# Reading a minibinder's interface with a Phd/YefM antitoxin

The binder covers an exposed strand edge and the neighbouring helices of a Phd/YefM family antitoxin from a Micromonospora type II toxin-antitoxin system. This surface mixes hydrophobic patches with charged side chains.

Target sequence: MTVEPAGLLQGESGGPLYDAPMATVKPVRLEDARKNLGNLVDEAERDGVHFPMSKYGRTKAVVVPIEDYRRYRKLDGDPTDL

The 75-residue binder meets it with a strand, three helices and their loops.

Starting sequence: SNAAVIVPPGSTAPYNALENKNLEEFKKAAKKSGEELIKLFKEDGDDDDDEDYKKDVQDVVDKSIEAAKDIIKSS

The two are predicted to dock like this:
């Protein structure tokens, strides 16, 4: 069985009514991000994945596509602030 | 653009710079975020021959600045 994590296995369900997920979040450990940052960045750019980087269960930083950060911030306000 | 951005939790500085169409503010914020990530990586790992992740972080910062330039120009 050959399963690829890329989105190449999607969109082939013969007429699905699903919208694609808006963002996939893949938490990673800070140690793994340090060793593998280039690959995480490529995946964020290509597939729109968000990578929270954590240590001791706390998110220390996030790698996200720039368009998602901008859009997310515009949708982030509470009604009382807008 | 699809370039990735390094964002500490709760930071609004890169977003504010983009909203203000201020590339110089974005450059400062992106470089600061990169420096913070380098610091986190250094604290997490050993100090032996640690230039590899520094280059990776710098590359991400540089690409995010180019993407910001394109966004500001097209806005």

All structures and outcomes here are a model's predictions, plausible but untested by experiment. Each step is compared with the reference, the best design so far, and its replacements carry forward only if it becomes the new reference. Residues are the binder's unless marked as the target's.

## The helices and the N-terminal loop

What follows from changing alanine 3 to arginine, tyrosine 15 to glutamine and alanine 68 to threonine?

Predicted binding is much weaker. In the first helix, Tyr15 lies against target Tyr69, Arg70 and Arg73, whereas glutamine offers only a backbone hydrogen bond to target Tyr69. Losing the ring may outweigh Arg3's new packing against target Ile66.

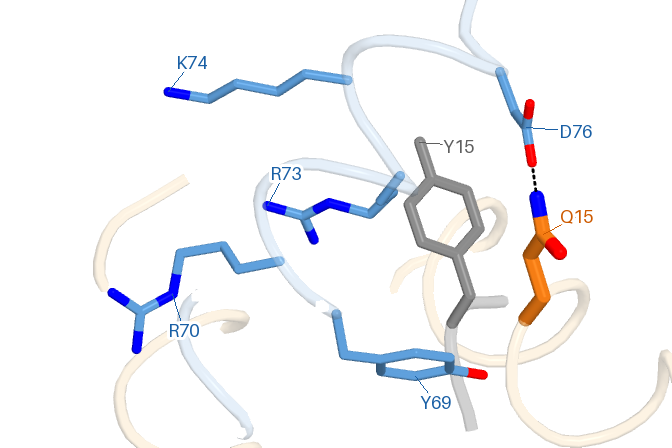
Tyrosine 15 to glutamine near target Tyr69, Arg70 and Arg73, with the old side chain gray, the new orange and target residues blue. In every panel, a dashed line is a polar contact in that particular model; only those that persist from model to model count as bonds in the text.

How does the design fare with leucine 37 to asparagine, phenylalanine 41 to leucine and lysine 63 to histidine?

It is far less likely to bind, by the model, which cannot place it reliably. In the reference's second helix, Leu37 and Phe41 meet target Met53, and Phe41 also covers target Leu30, Ala33 and Arg34. Polar or smaller side chains probably suit this largely hydrophobic patch poorly.

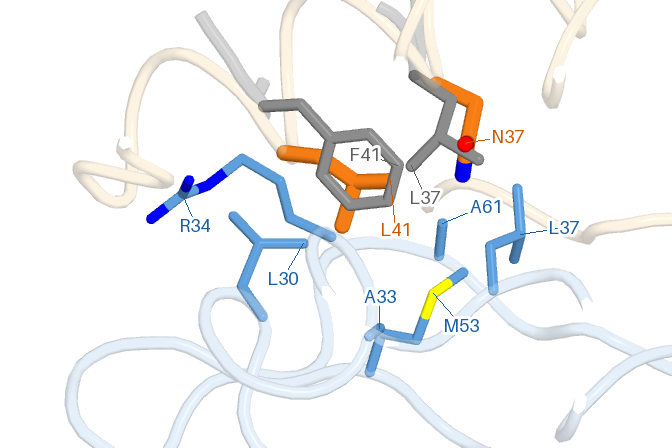
Phenylalanine 41 to leucine and leucine 37 to asparagine, overlaid on the earlier pose near target Leu30 and Met53.

What about glutamate 19 to glutamine, aspartate 44 to alanine and lysine 63 to arginine?

This step is predicted to improve binding and becomes the reference. Ala44 gives up salt bridges to target Arg34 and Lys55 but stays against target Leu30 and Glu31. In the third helix, Arg63's broad charged group reaches target Asp42 as well as Glu45, while Gln19 makes no lasting contact. No replacement can take sole credit.

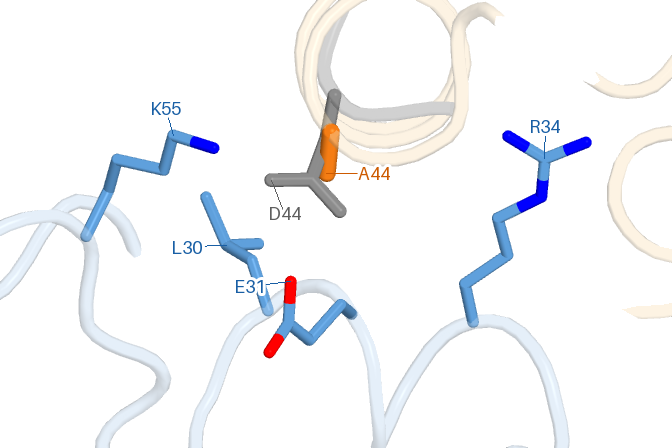
Aspartate 44 to alanine beside target Leu30, Glu31, Arg34 and Lys55.

What happens on changing asparagine 2 to aspartate, glutamate 43 to serine and arginine 63 to alanine?

Predicted binding weakens. Ala63 cannot pair with target Asp42 and Glu45, and loop residue Asp2 loses asparagine's hydrogen bond to the backbone of target Glu67. Either loss could matter.

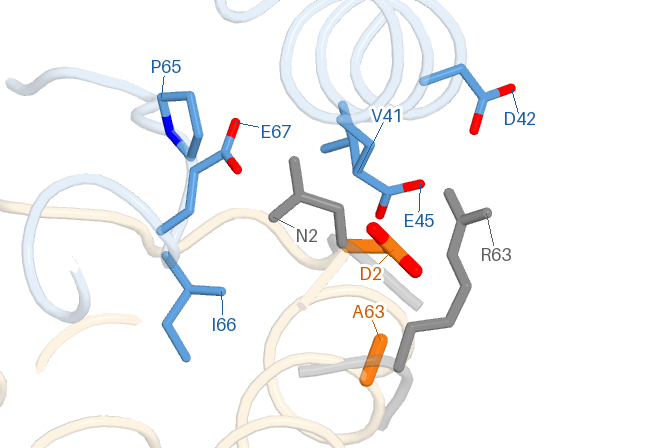
Asparagine 2 to aspartate and arginine 63 to alanine near target Asp42, Glu45 and Glu67.

How do asparagine 2 to glutamine, aspartate 48 to asparagine and isoleucine 71 to tyrosine compare?

They are predicted to impair binding greatly. The longer Gln2 leaves target Glu67 for Glu45. In the third helix, Tyr71 hydrogen-bonds to target Arg70 but gives up isoleucine's packing against target Ile66 and Arg70, possibly a poor exchange.

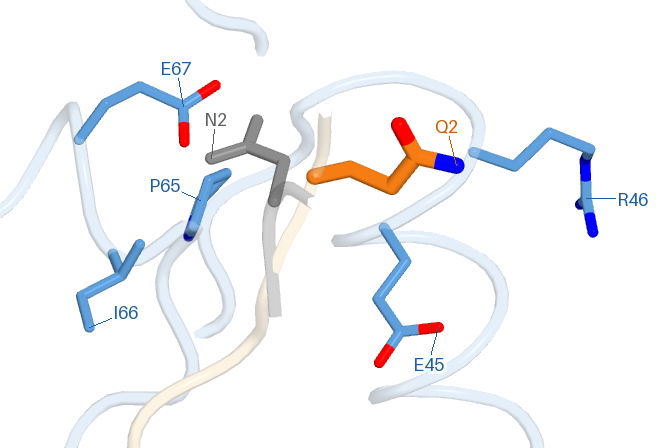
Asparagine 2 to glutamine near target Glu45 and Glu67.

## The strand and the helical faces

What comes of asparagine 2 to histidine, valine 7 to threonine and alanine 44 to proline?

The model finds binding less likely. Thr7 preserves valine's strand contacts, but His2 loses the hydrogen bond to target Glu67. Pro44 loses contact with target Leu30 and Glu31, perhaps because proline distorts the helix.

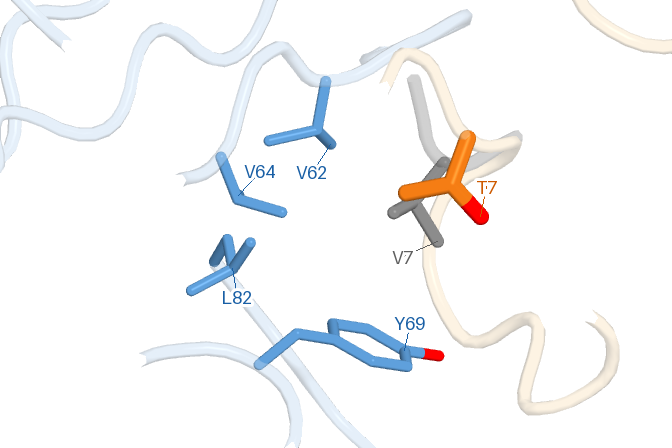
Valine 7 to threonine beside target Val62, Val64 and Tyr69.

What if the step changes phenylalanine 26 to tyrosine, alanine 44 to leucine and valine 60 to aspartate?

Predicted binding is weaker, although Tyr26 rests against target Ile66 and Leu44 extends to target Arg34 and Lys55. Third-helix Asp60 keeps target Val41 but loses target Leu37, and a charge on this hydrophobic surface is plausibly costly.

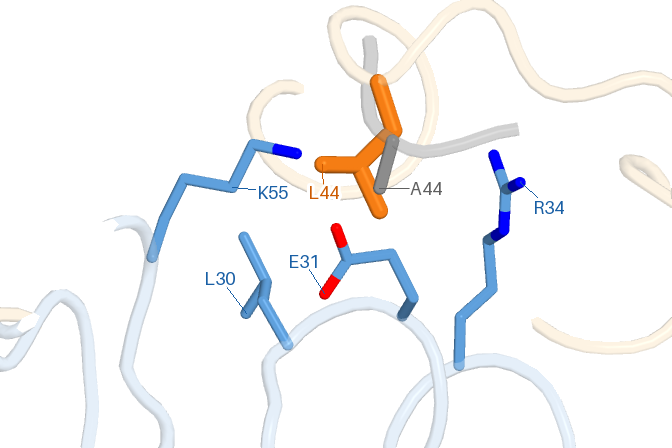
Alanine 44 to leucine among target Leu30, Glu31, Arg34 and Lys55.

Where do tyrosine 15 to valine, aspartate 56 to proline and isoleucine 71 to serine lead?

Binding becomes much less likely in the model. Val15 retains much of its packing but loses the backbone hydrogen bond to target Tyr69, and small, polar Ser71 no longer reaches target Ile66 or Arg70. Pro56 still meets target Leu37 but may strain the third helix.

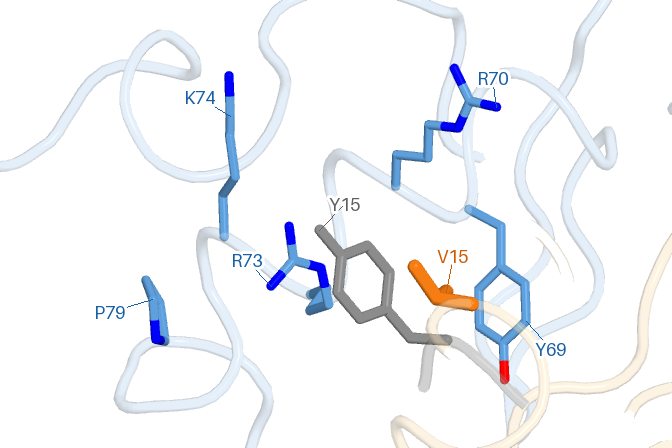
Tyrosine 15 to valine near target Tyr69, Arg70 and Arg73.

What is the effect of leucine 40 to threonine, aspartate 56 to asparagine and alanine 68 to leucine?

Predicted binding falls sharply, and no dependable arrangement of the complex emerges. In the reference, second-helix Leu40 spans target Leu30 and Lys60, and Asp56 meets target Leu37. Threonine may be too short and polar, though no new contacts are available to confirm this.

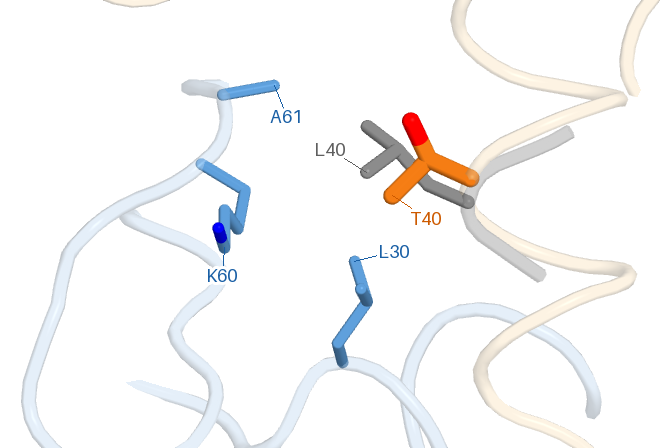
Leucine 40 to threonine beside target Leu30, Lys60 and Ala61.

How does the binder respond to isoleucine 6 to alanine, glutamate 43 to leucine and valine 60 to tyrosine?

Its predicted binding is far weaker. Positions 6 and 43 only graze the target before and after, and Tyr60 still meets target Leu37 and Val41. Asn2 loses its hydrogen bond, but the contacts hardly explain so large a decline.

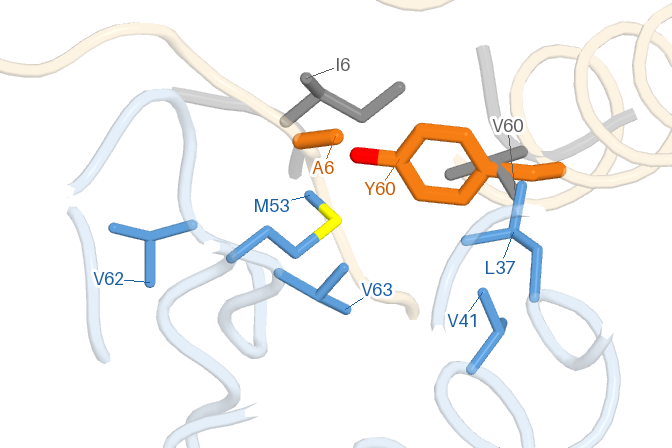
Valine 60 to tyrosine and isoleucine 6 to alanine near target Leu37, Val41 and Val62.

What results from leucine 37 to valine, alanine 44 to tyrosine and aspartate 48 to leucine?

The step is predicted to impair binding severely. The shorter Val37 loses target Met53, while Tyr44 keeps target Leu30 and trades target Glu31 for Lys55. Phe41 also loses target Leu37, suggesting that the second helix sits less snugly.

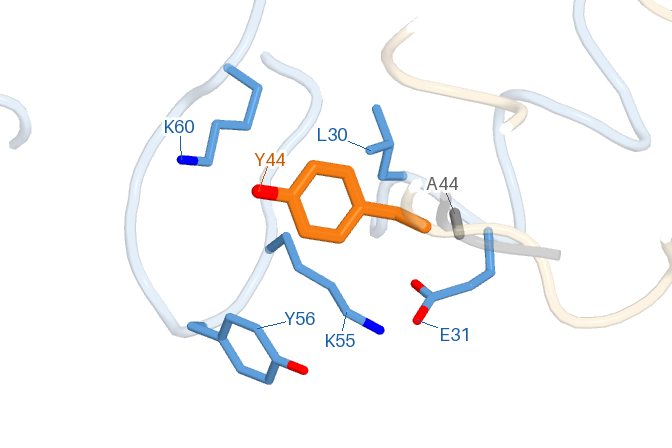
Alanine 44 to tyrosine near target Leu30, Glu31 and Lys55.

And phenylalanine 41 to lysine, tyrosine 53 to phenylalanine and isoleucine 71 to arginine?

By the model, this design is far less likely to bind, and its placement is uncertain. Charged side chains replace hydrophobic ones that lay near target Arg34 and Arg70, so lost packing and repulsion are both possible causes.

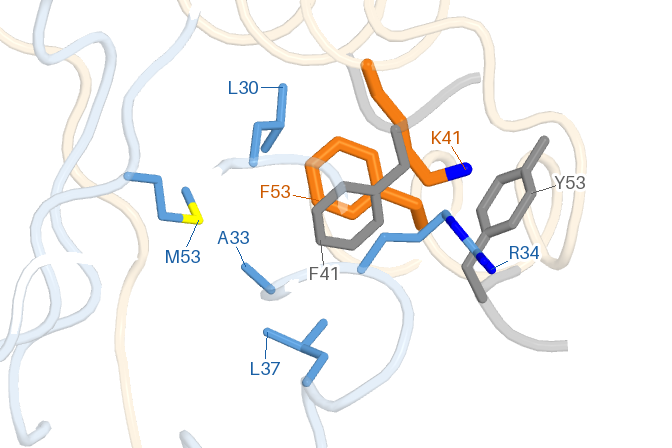
Phenylalanine 41 to lysine and tyrosine 53 to phenylalanine near target Leu30, Arg34 and Met53.

## The strand edge and its surroundings

What happens with proline 9 to alanine, proline 14 to leucine and aspartate 46 to proline?

Predicted binding is stronger, and this design becomes the reference. Unlike proline, Ala9 has a backbone NH, which probably enables its new backbone hydrogen bond with target Lys60, just beyond the binder's strand. Leu14 stays against target Tyr69, and loop residue Pro46 gains a backbone hydrogen bond to target Arg34. Their separate contributions are unknown.

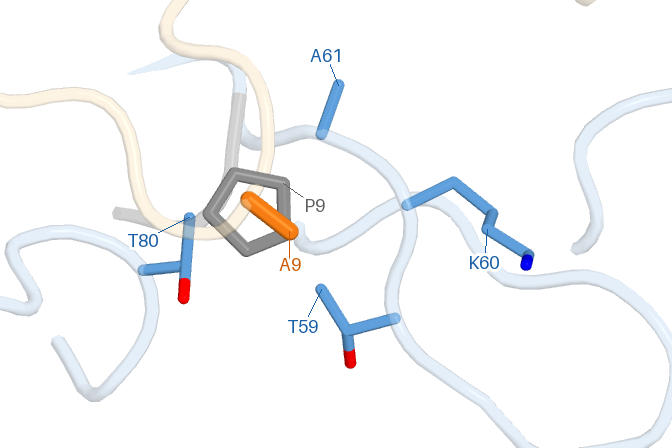
Proline 9 to alanine beside target Thr59, Lys60 and Ala61.

How do alanine 3 to leucine, leucine 14 to isoleucine and alanine 67 to glutamate fare?

They are predicted to impair binding. Each position keeps its contacts, and Leu3 adds target Glu45. However, Val5 loses its packing against target Val64 and Tyr69, and third-helix Glu67 puts a possibly unfavorable charge against target Ile66.

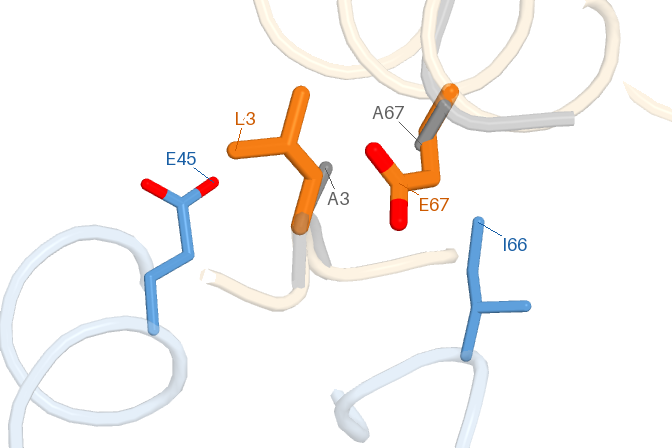
Alanine 3 to leucine and alanine 67 to glutamate near target Glu45 and Ile66.

What follows from valine 7 to tyrosine, proline 8 to alanine and glycine 10 to serine?

The design is less likely to bind, by the model. Tyr7 adds packing against target Val62 and Val64, but Ala9 loses its hold on target Lys60. The larger ring or the altered residues around Ala9 may disturb the pairing.

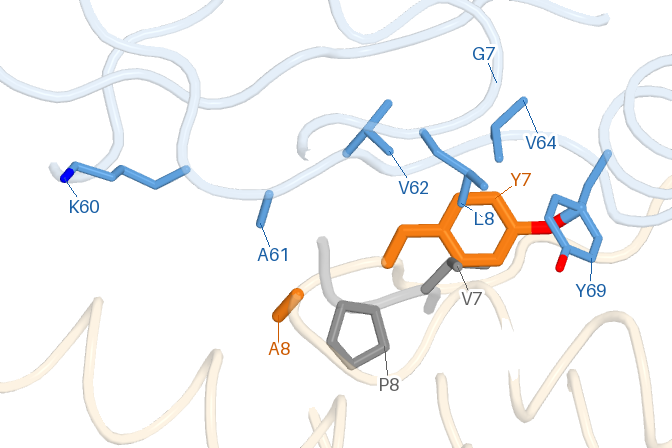
Valine 7 to tyrosine and proline 8 to alanine near target Lys60, Val62 and Val64.

What about valine 7 to tryptophan, alanine 9 to threonine and tyrosine 53 to asparagine?

Predicted binding is weaker. Trp7 reaches target Val64, Thr9 adds hydrogen bonds to target Thr59 and Lys60, and Asn53 still meets target Arg34. Yet Val5 and Leu14 lose target Tyr69, so the bulky tryptophan may be displacing its neighbours.

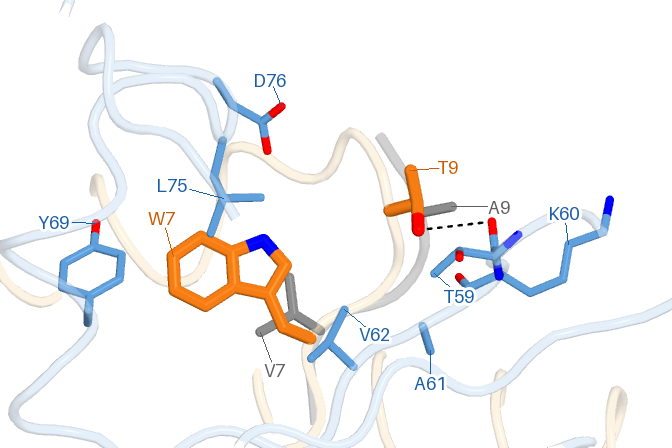
Valine 7 to tryptophan and alanine 9 to threonine near target Thr59, Lys60 and Tyr69.

What comes of leucine 18 to valine, serine 64 to alanine and isoleucine 71 to methionine?

These replacements are predicted to impair binding. Met71 keeps isoleucine's partners, but the shorter Val18 in the first helix loses target Ile66, as does Ala67. Thinner cover over that hydrophobic residue is a plausible cause.

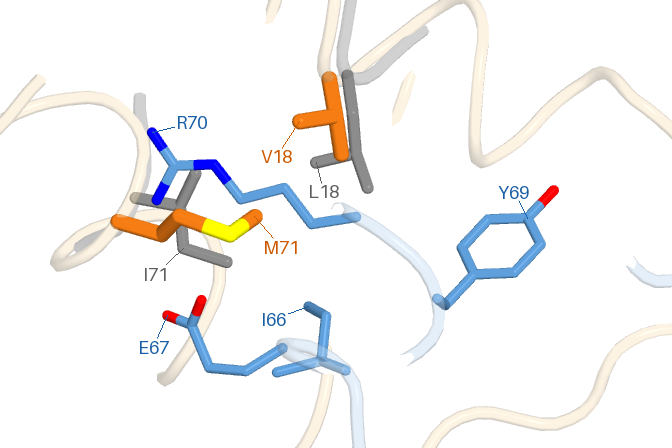
Isoleucine 71 to methionine and leucine 18 to valine near target Ile66 and Arg70.

## The whole interface

The best design carries Ala9, Leu14, Gln19, Ala44, Pro46 and Arg63. Its predicted binding is much stronger than the starting design's, and its interface is modelled with confidence.

Final sequence: SNAAVIVPAGSTALYNALQNKNLEEFKKAAKKSGEELIKLFKEAGPDDDDEDYKKDVQDVVDRSIEAAKDIIKSS

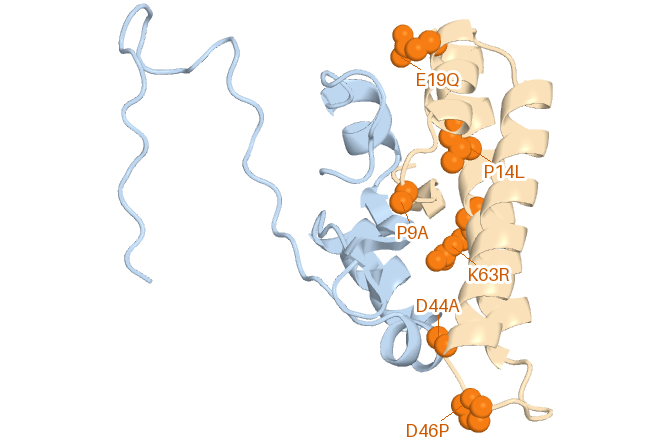
The final complex, with the target pale blue, the binder pale orange and side chains that differ from the start as orange spheres.

The predictions favor backbone pairing from binder positions 3, 5, 7 and 9 to target Ile66, Val64, Val62 and Lys60, with compact alanines and valines along the way. They also favor hydrophobic cover: Leu37, Leu40 and aromatic Phe41 over the patch around target Leu30 and Met53, Val60 on target Leu37 and Val41, and Leu18, Ala67 and Ile71 around target Ile66. At the margins, they favor Tyr15 against target Tyr69, Asn2 at the backbone of target Glu67, a small Ala44, and positive Arg63 facing target Asp42 and Glu45.

Because the replacements come in groups, the cautions are inferences. The predictions argue against shortening the hydrophobic anchors or making them polar, putting proline into contacting helices, and placing large rings at positions 7, 44, 60 or 71, even where a ring gains a new contact.